Substitutions in a nanobody against a haemolysin-type calcium binding-related protein

The target was a haemolysin-type calcium binding-related domain-containing protein from a Pseudomonadota bacterium, possibly a single domain of it: MSCCIPNKILQLVERNLPLSVGWRSIDQVFFDATVDPAGITVTMTGSDLVISYGTSDQLTIENWTDADYRIEQFHFAWDSSTLTDFQMDGLIAP

The starting binder was a 113-residue nanobody: DVQLQASGGGSVQAGGSLRLSCVASQNIFNFFNMGWYRQVPGSQRERVALINSTKTNYAGSVEGRFTISRDNAKNSIYLQMNNLKPEDSAVYYCRAFSNGVYWGQGTQVTVSS

Structure prediction before any mutation:
């Protein structure tokens, strides 16, 4: 994530990697209070996880099938809940 | 590719029990997770239970009645279904999440009132 945090996302927290940054840098996502975790839609496109969290709001996480690229926690200000990558896998539309 | 073979479905009276089994074609030790989903005709497949090496997760409608378990030596997961209700009637699918998402063939569960 470069200079632009996606709409309705408060924060992207980078993994603390002392050496290389070649694989991934994000391990936590914080959604703002407008995003209800019960209302998101999660799909896979190839190896990528796609989260639709608003009318035109979508987050694509490339290489979700690779452990080095997974995001471990998704926080929702809506209800102060947290979904883990394990729980997110359970939401992937069949 | 991971191949999954589900079995153990059948017909049972309400209040009864069934045990589903799913065998993977390769070692499941390093899979991200495996689980059970179910589908009633005309509806989307819905999550029933997930398991990985340390955690389980259940749909609210089955919590306390269903138990998912894993046996790495047999490359298998199981779903113990107790106190079955007619609304549990569905085709049950095994899912594995490894280097991709893989599905088994369904096994029919029918619960009569």
């Amino acid at each position: 994530m470069s200079c632009c945090i996606p709409n309705k996302i408060l924060q992207l927290v980078e993994r603390n990697l002392p050496l290389s940054v070649g694989w991934r840098s994000i391990d936590q996502v914080f959604f703002d209070a407008t995003v209800d975790p019960a209302g998101i839609t999660v799909t896979m496109t190839g190896s990528d996880l796609v989260i639709s969290y608003g009318t035109s709001d979508q987050l694509t996480i490339e290489n979700w099938t690779d452990a080095d690229y997974r995001i471990e926690q998704f926080h929702f200000a809506w209800d102060s809940s947290t979904l883990t990558d394990f729980q997110m896998d359970g939401l992937i539309a069949p | 590719d991971v191949q999954l073979q589900a079995s153990g479905g059948g017909s049972v009276q309400a209040g009864g029990s069934l045990r589903l089994s799913c065998v993977a074609s390769q070692n499941i030790f390093n899979f991200f997770n495996m689980g059970w989903y179910r589908q009633v005709p005309g509806s989307q497949r819905e999550r029933v239970a997930l398991i990985n090496s340390t955690k389980t997760n259940y749909a609210g409608s089955v919590e306390g009645r269903f138990t998912i378990s894993r046996d790495n030596a047999k490359n298998s997961i199981y779903l113990q279904m107790n106190n079955l209700k007619p609304e549990d009637s569905a085709v049950y699918y095994c899912r594995a999440f490894s280097n991709g998402v893989y599905w088994g063939q369904g096994t029919q569960v029918t619960v009569s009132s």

Residues are numbered sequentially along each chain, not by an antibody scheme. All structures and outcomes here were predicted by computer, not measured.

The site combined a target loop (W64 to R70), nearby M44, helical residues F86, D89 and G90, and a tail bearing I92 and P94. The nanobody's CDR1 reached the loop and the helix, CDR2 gathered around target F86, and CDR3 lay between loop and tail. Framework residues met target G90 and P94. Each round altered the template, meaning the best design so far, and was compared with it.

Round 1. V101I lengthened a CDR3 valine that only grazed target M44. The modelled interface improved, and the variant became the template. I101 rested against target I92, although binder F97 lost contact with M44 and binder Y37 lost its hydrogen bond to the target's G90 backbone. The extra carbon probably let this side chain reach a useful hydrophobic partner.

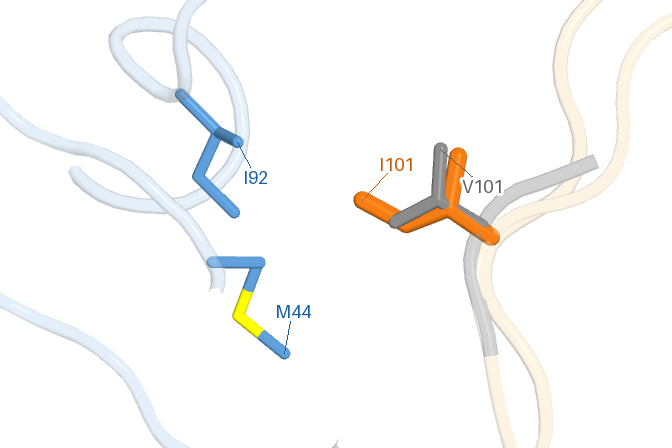
V101I beside target M44 and I92, with the old side chain gray, the new one orange and target residues blue, as in all close-ups. These views use one predicted model apiece and draw its polar contacts as dashes; the description keeps to bonds found in a majority of the models.

Round 2. S53D put a negative charge on a CDR2 position with no lasting target contact. Predicted binding was essentially unchanged, and the template stayed. D53 found no steady partner either, which probably explains why the charge mattered so little.

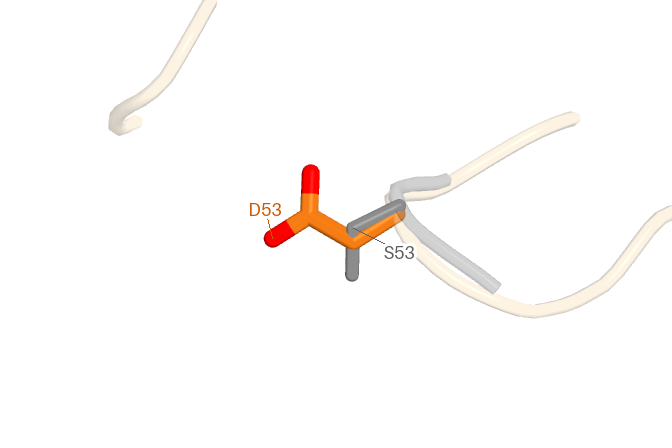
S53D, with no target residue near enough to be drawn.

Round 3. F97Y added a hydroxyl to the CDR3 ring that lay against target W64, T65, D89 and I92. The result was a large predicted loss. No reliable pose emerged, so the new contacts were unknown. One possibility is that this largely nonpolar niche had neither room nor a partner for the hydroxyl.

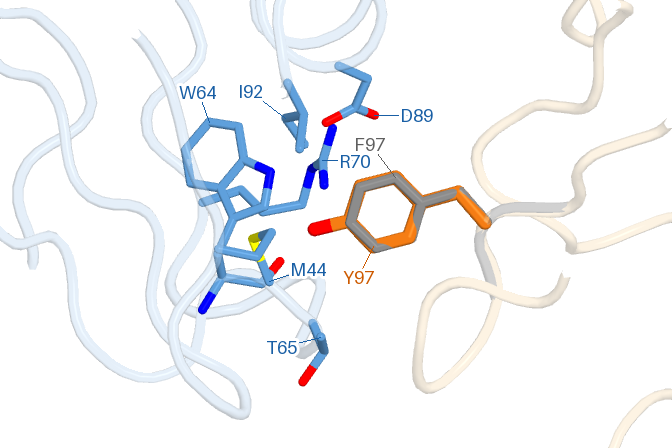
F97Y laid onto the template's pose, among target M44, W64, T65, R70, D89 and I92.

Round 4. L50H replaced a CDR2 leucine that touched target F86 and G90. The variant was a far poorer predicted binder and could not be placed with confidence. A polar, rigid imidazole may have been a bad substitute for leucine against the F86 ring.

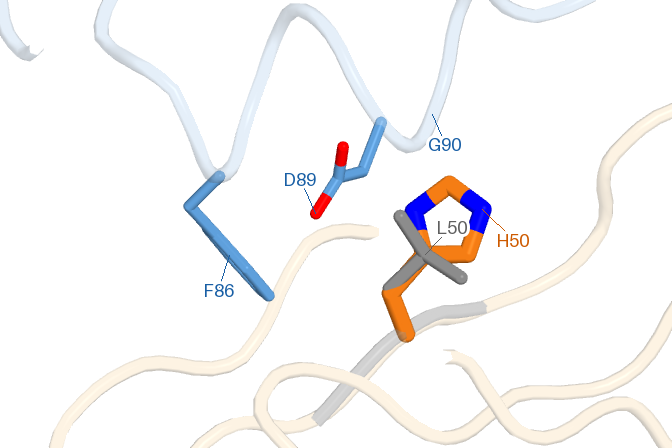
L50H laid onto the template's pose, near target F86, D89 and G90.

Round 5. N57R, R95H and F97M came together. Binder N57 had touched target F86, R95 had hydrogen-bonded to the backbone of target D89, and F97 had sat between the loop and the tail. The modelled interface deteriorated sharply, leaving no trustworthy pose. Histidine has less reach than arginine and methionine lacks a flat ring, but no one substitution could be singled out.

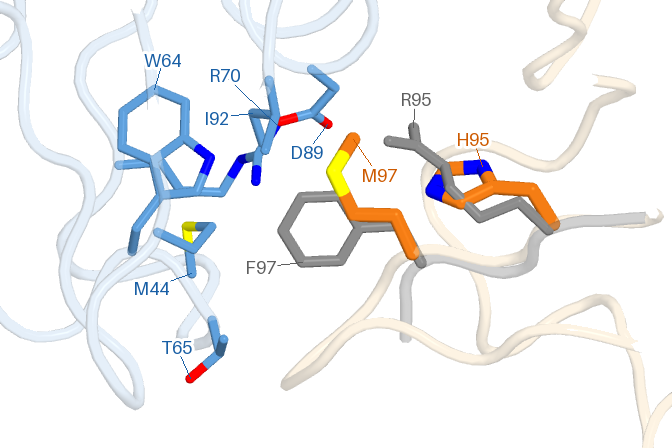
F97M and R95H laid onto the template's pose, near target W64, T65, D89 and I92.

Round 6. N33L changed a CDR1 asparagine that lay on target F86 and hydrogen-bonded to target D89. This design was expected to be a much weaker binder. L33 touched both residues but could not make the hydrogen bond. Binder F32 shifted from target A67 and R70 toward M44 and W64, while binder R45 left target P94 and R95 gained a bond to the target's A93 backbone. Leaving the D89 carboxylate against a nonpolar group probably unsettled the fit.

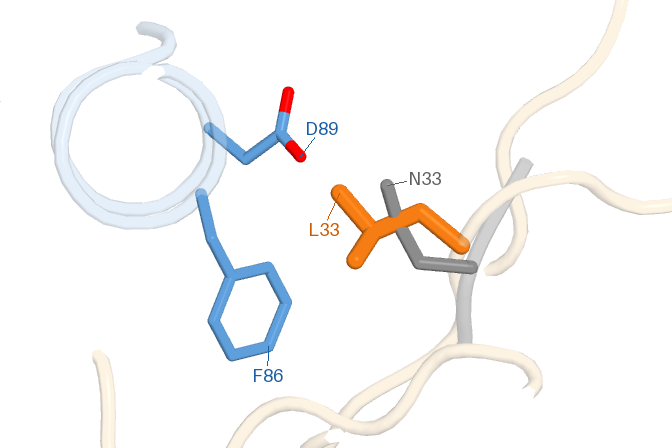
N33L beside target F86 and D89, with the old binder laid onto the new pose.

Round 7. N52G, S53D and K55Q reshaped CDR2, where N52 and K55 had touched target F86 and S53 had no steady partner. Together they gave a predicted gain, and all three entered the template. G52 only brushed F86, D53 remained free, and Q55 kept the F86 contact while hydrogen-bonding to target T84. Binder R47 gained a bond to the target's G90 backbone and F97 regained target M44, though L50 drew away from G90. The new bonds, or room freed by glycine, may have helped. S53D had been neutral alone, but the contributions of the other two could not be separated.

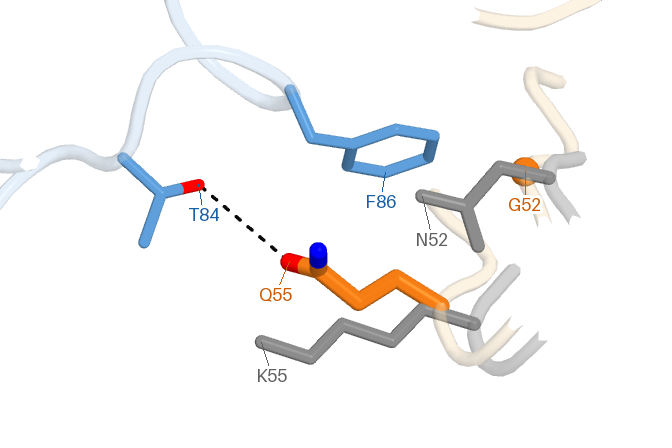
K55Q and N52G beside target T84 and F86.

Round 8. N57L exchanged a CDR2 asparagine on target F86 for a nonpolar residue of similar size. The prediction hardly moved, so N57 was retained. L57 touched both F86 and target Q87, showing that an added contact need not bring a predicted benefit.

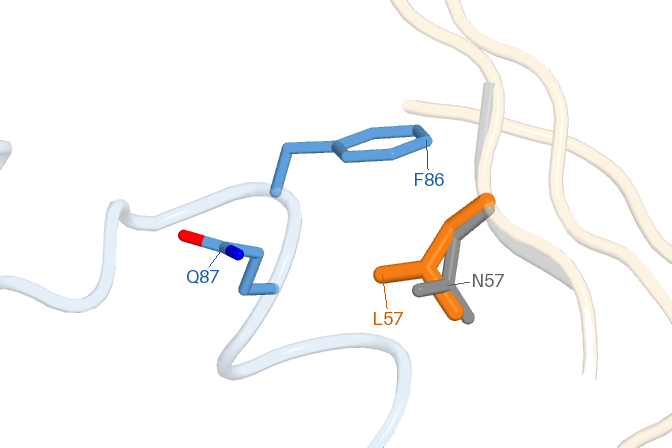
N57L beside target F86 and Q87.

Round 9. L50N made the leucine on target F86 polar while roughly keeping its size. The variant was a poorer predicted binder. N50 still touched F86, but binder R47 lost its hydrogen bond to target G90. As with histidine, a polar group seemed to cover the aromatic ring less well than leucine did.

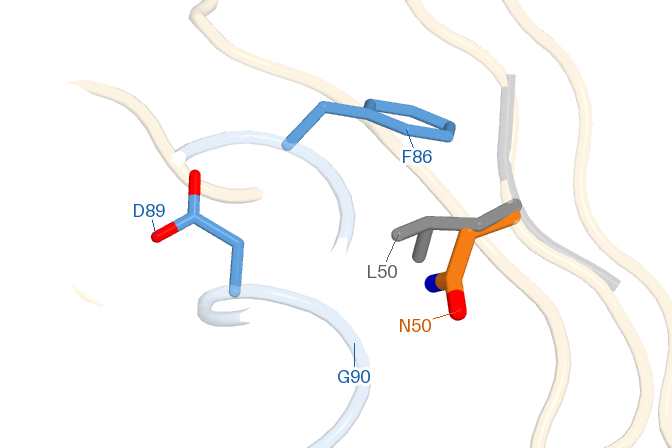
L50N near target F86, D89 and G90.

Round 10. F32E put an acid in place of the CDR1 ring lying on target T65, A67 and R70. A large predicted loss followed. E32 formed a salt bridge with R70, but also came near the like charge of target D85. Binder Y37 and L50 regained contacts with target G90, whereas R47 lost its bond there and F97 left target M44. The salt bridge apparently could not repay the lost ring packing and the likely repulsion.

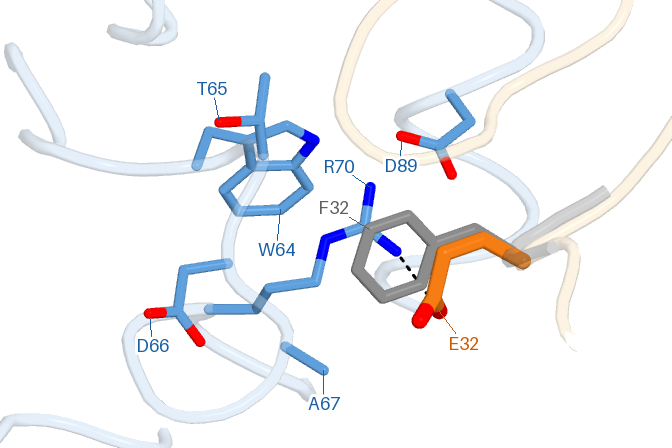
F32E near target T65, D66, A67, R70 and D89.

Round 11. F32M, N33K and F97D altered the ring on the target loop, the hydrogen-bond partner of target D89, and the ring touching target M44, W64, T65, D89 and I92. The modelled interface deteriorated severely, and no dependable pose was found. Both rings were gone and an acid had been put where it would face D89, but the blame could not be divided among the three.

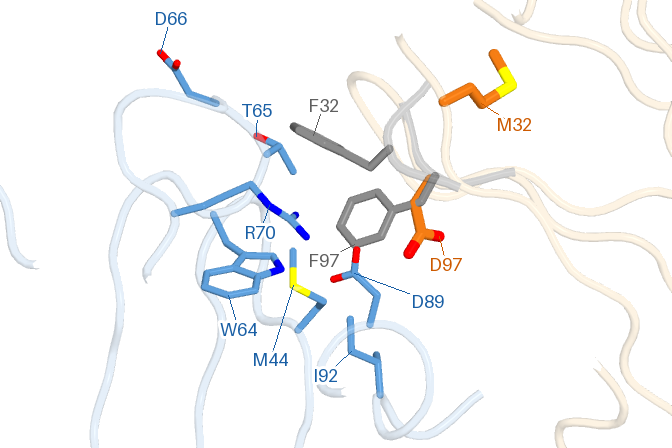
F97D and F32M laid onto the template's pose, near target W64, T65, R70, D89 and I92.

Round 12. L50D introduced a negative charge at the leucine covering target F86. The design was expected to bind far more weakly. D50 still met F86, but the hydrogen bonds from binder N33 to target D89 and from binder R47 to target G90 both disappeared. Partly burying a carboxylate near D89 would plausibly cost more than burying the neutral amide of round 9.

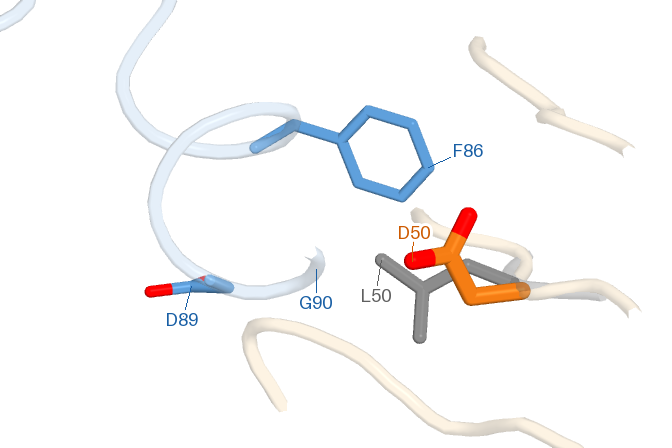
L50D near target F86, D89 and G90.

Round 13. F97W enlarged the ring that contacted target M44, W64, T65, D89 and I92. This made a much poorer predicted binder. W97 kept all those partners except T65, so the contacts alone hardly explained the size of the drop. Taken with F97Y, it suggested a niche closely matched to phenylalanine.

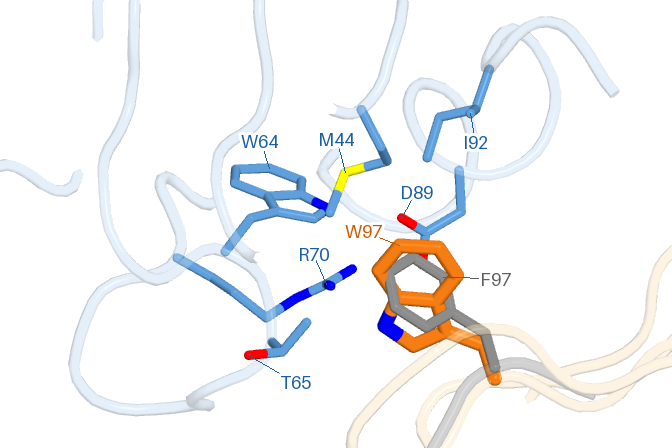
F97W among target M44, W64, T65, R70, D89 and I92.

Round 14. I101R swapped the isoleucine on target I92 for a long, charged side chain. The predicted loss was large, and the binder's placement became uncertain. Since isoleucine had outperformed valine here, the position probably called for a compact hydrophobic group just long enough to reach I92.

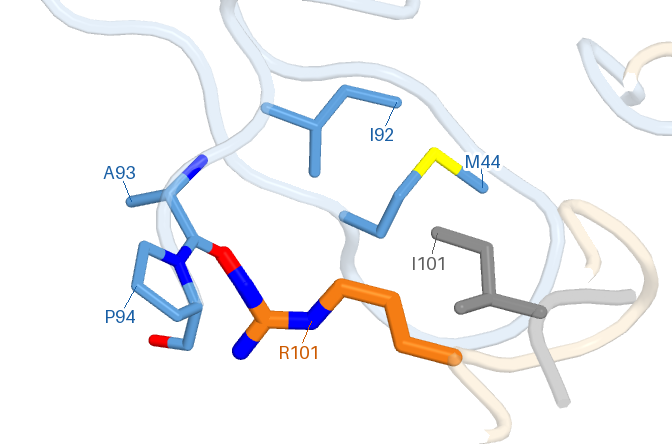
I101R laid onto the template's pose, near target M44, I92, A93 and P94.

Round 15. N57W brought a bulky ring to the asparagine touching target F86. The modelled interface deteriorated. W57 touched F86 and found no further partner, so the contacts gave no clear reason. Leucine had been tolerated, which pointed to size rather than hydrophobicity as the difficulty.

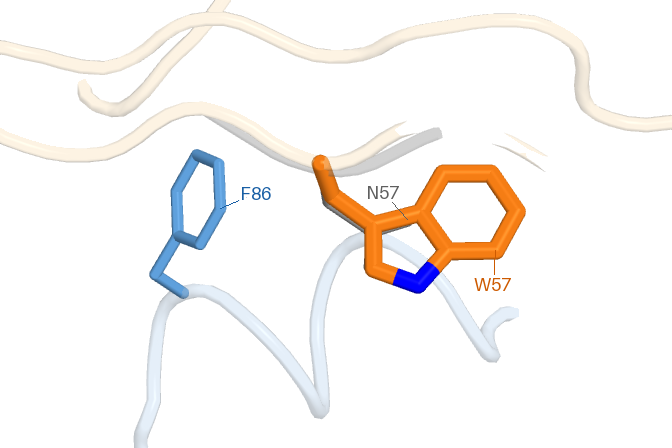
N57W beside target F86.

Round 16. R95S shortened the CDR3 arginine that hydrogen-bonded to the backbone of target D89. The variant was expected to be a weaker binder. S95 made no persistent target contact, most likely because serine could not span the gap.

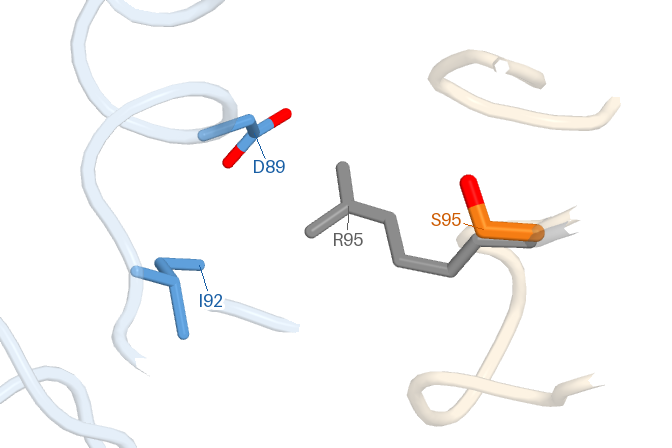
R95S near target D89 and I92.

The best design was the template from round 7, carrying N52G, S53D, K55Q and V101I. It was a far better predicted binder than the start, with a confidently modelled interface. Its sequence was: DVQLQASGGGSVQAGGSLRLSCVASQNIFNFFNMGWYRQVPGSQRERVALIGDTQTNYAGSVEGRFTISRDNAKNSIYLQMNNLKPEDSAVYYCRAFSNGIYWGQGTQVTVSS

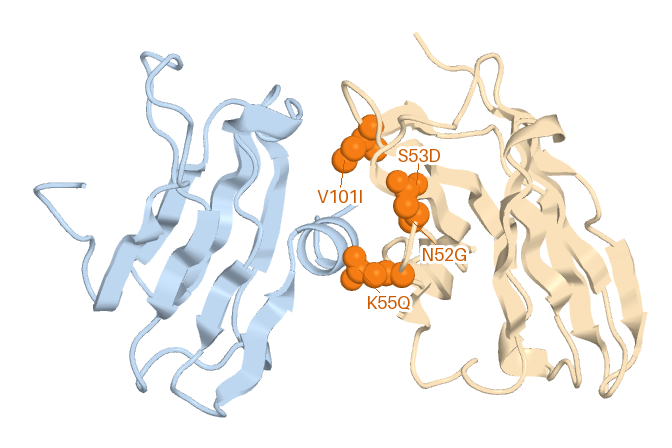
The final complex, with the target pale blue, the binder pale orange and side chains that differ from the start as orange spheres.

For this target, the predictions favored nonpolar side chains of well-matched size: binder F97 among target M44, W64, T65, D89 and I92, binder F32 on target T65, A67 and R70, L50 on target F86, and I101 on target I92. They also favored hydrogen-bond donors, with binder N33 reaching target D89 and the long R95 reaching its backbone. In CDR2, the preferred combination was G52, D53 and Q55, the last bonding to target T84. Framework R47 met target G90, and Y37, R45 and W103 covered target P94, though none of these was varied.

Position 53 accepted serine or aspartate, and position 57 asparagine or leucine. The predictions argued against larger rings at 97, polar or charged groups at 50, an acid at 32, leucine at 33, arginine at 101, tryptophan at 57 and a short side chain at 95.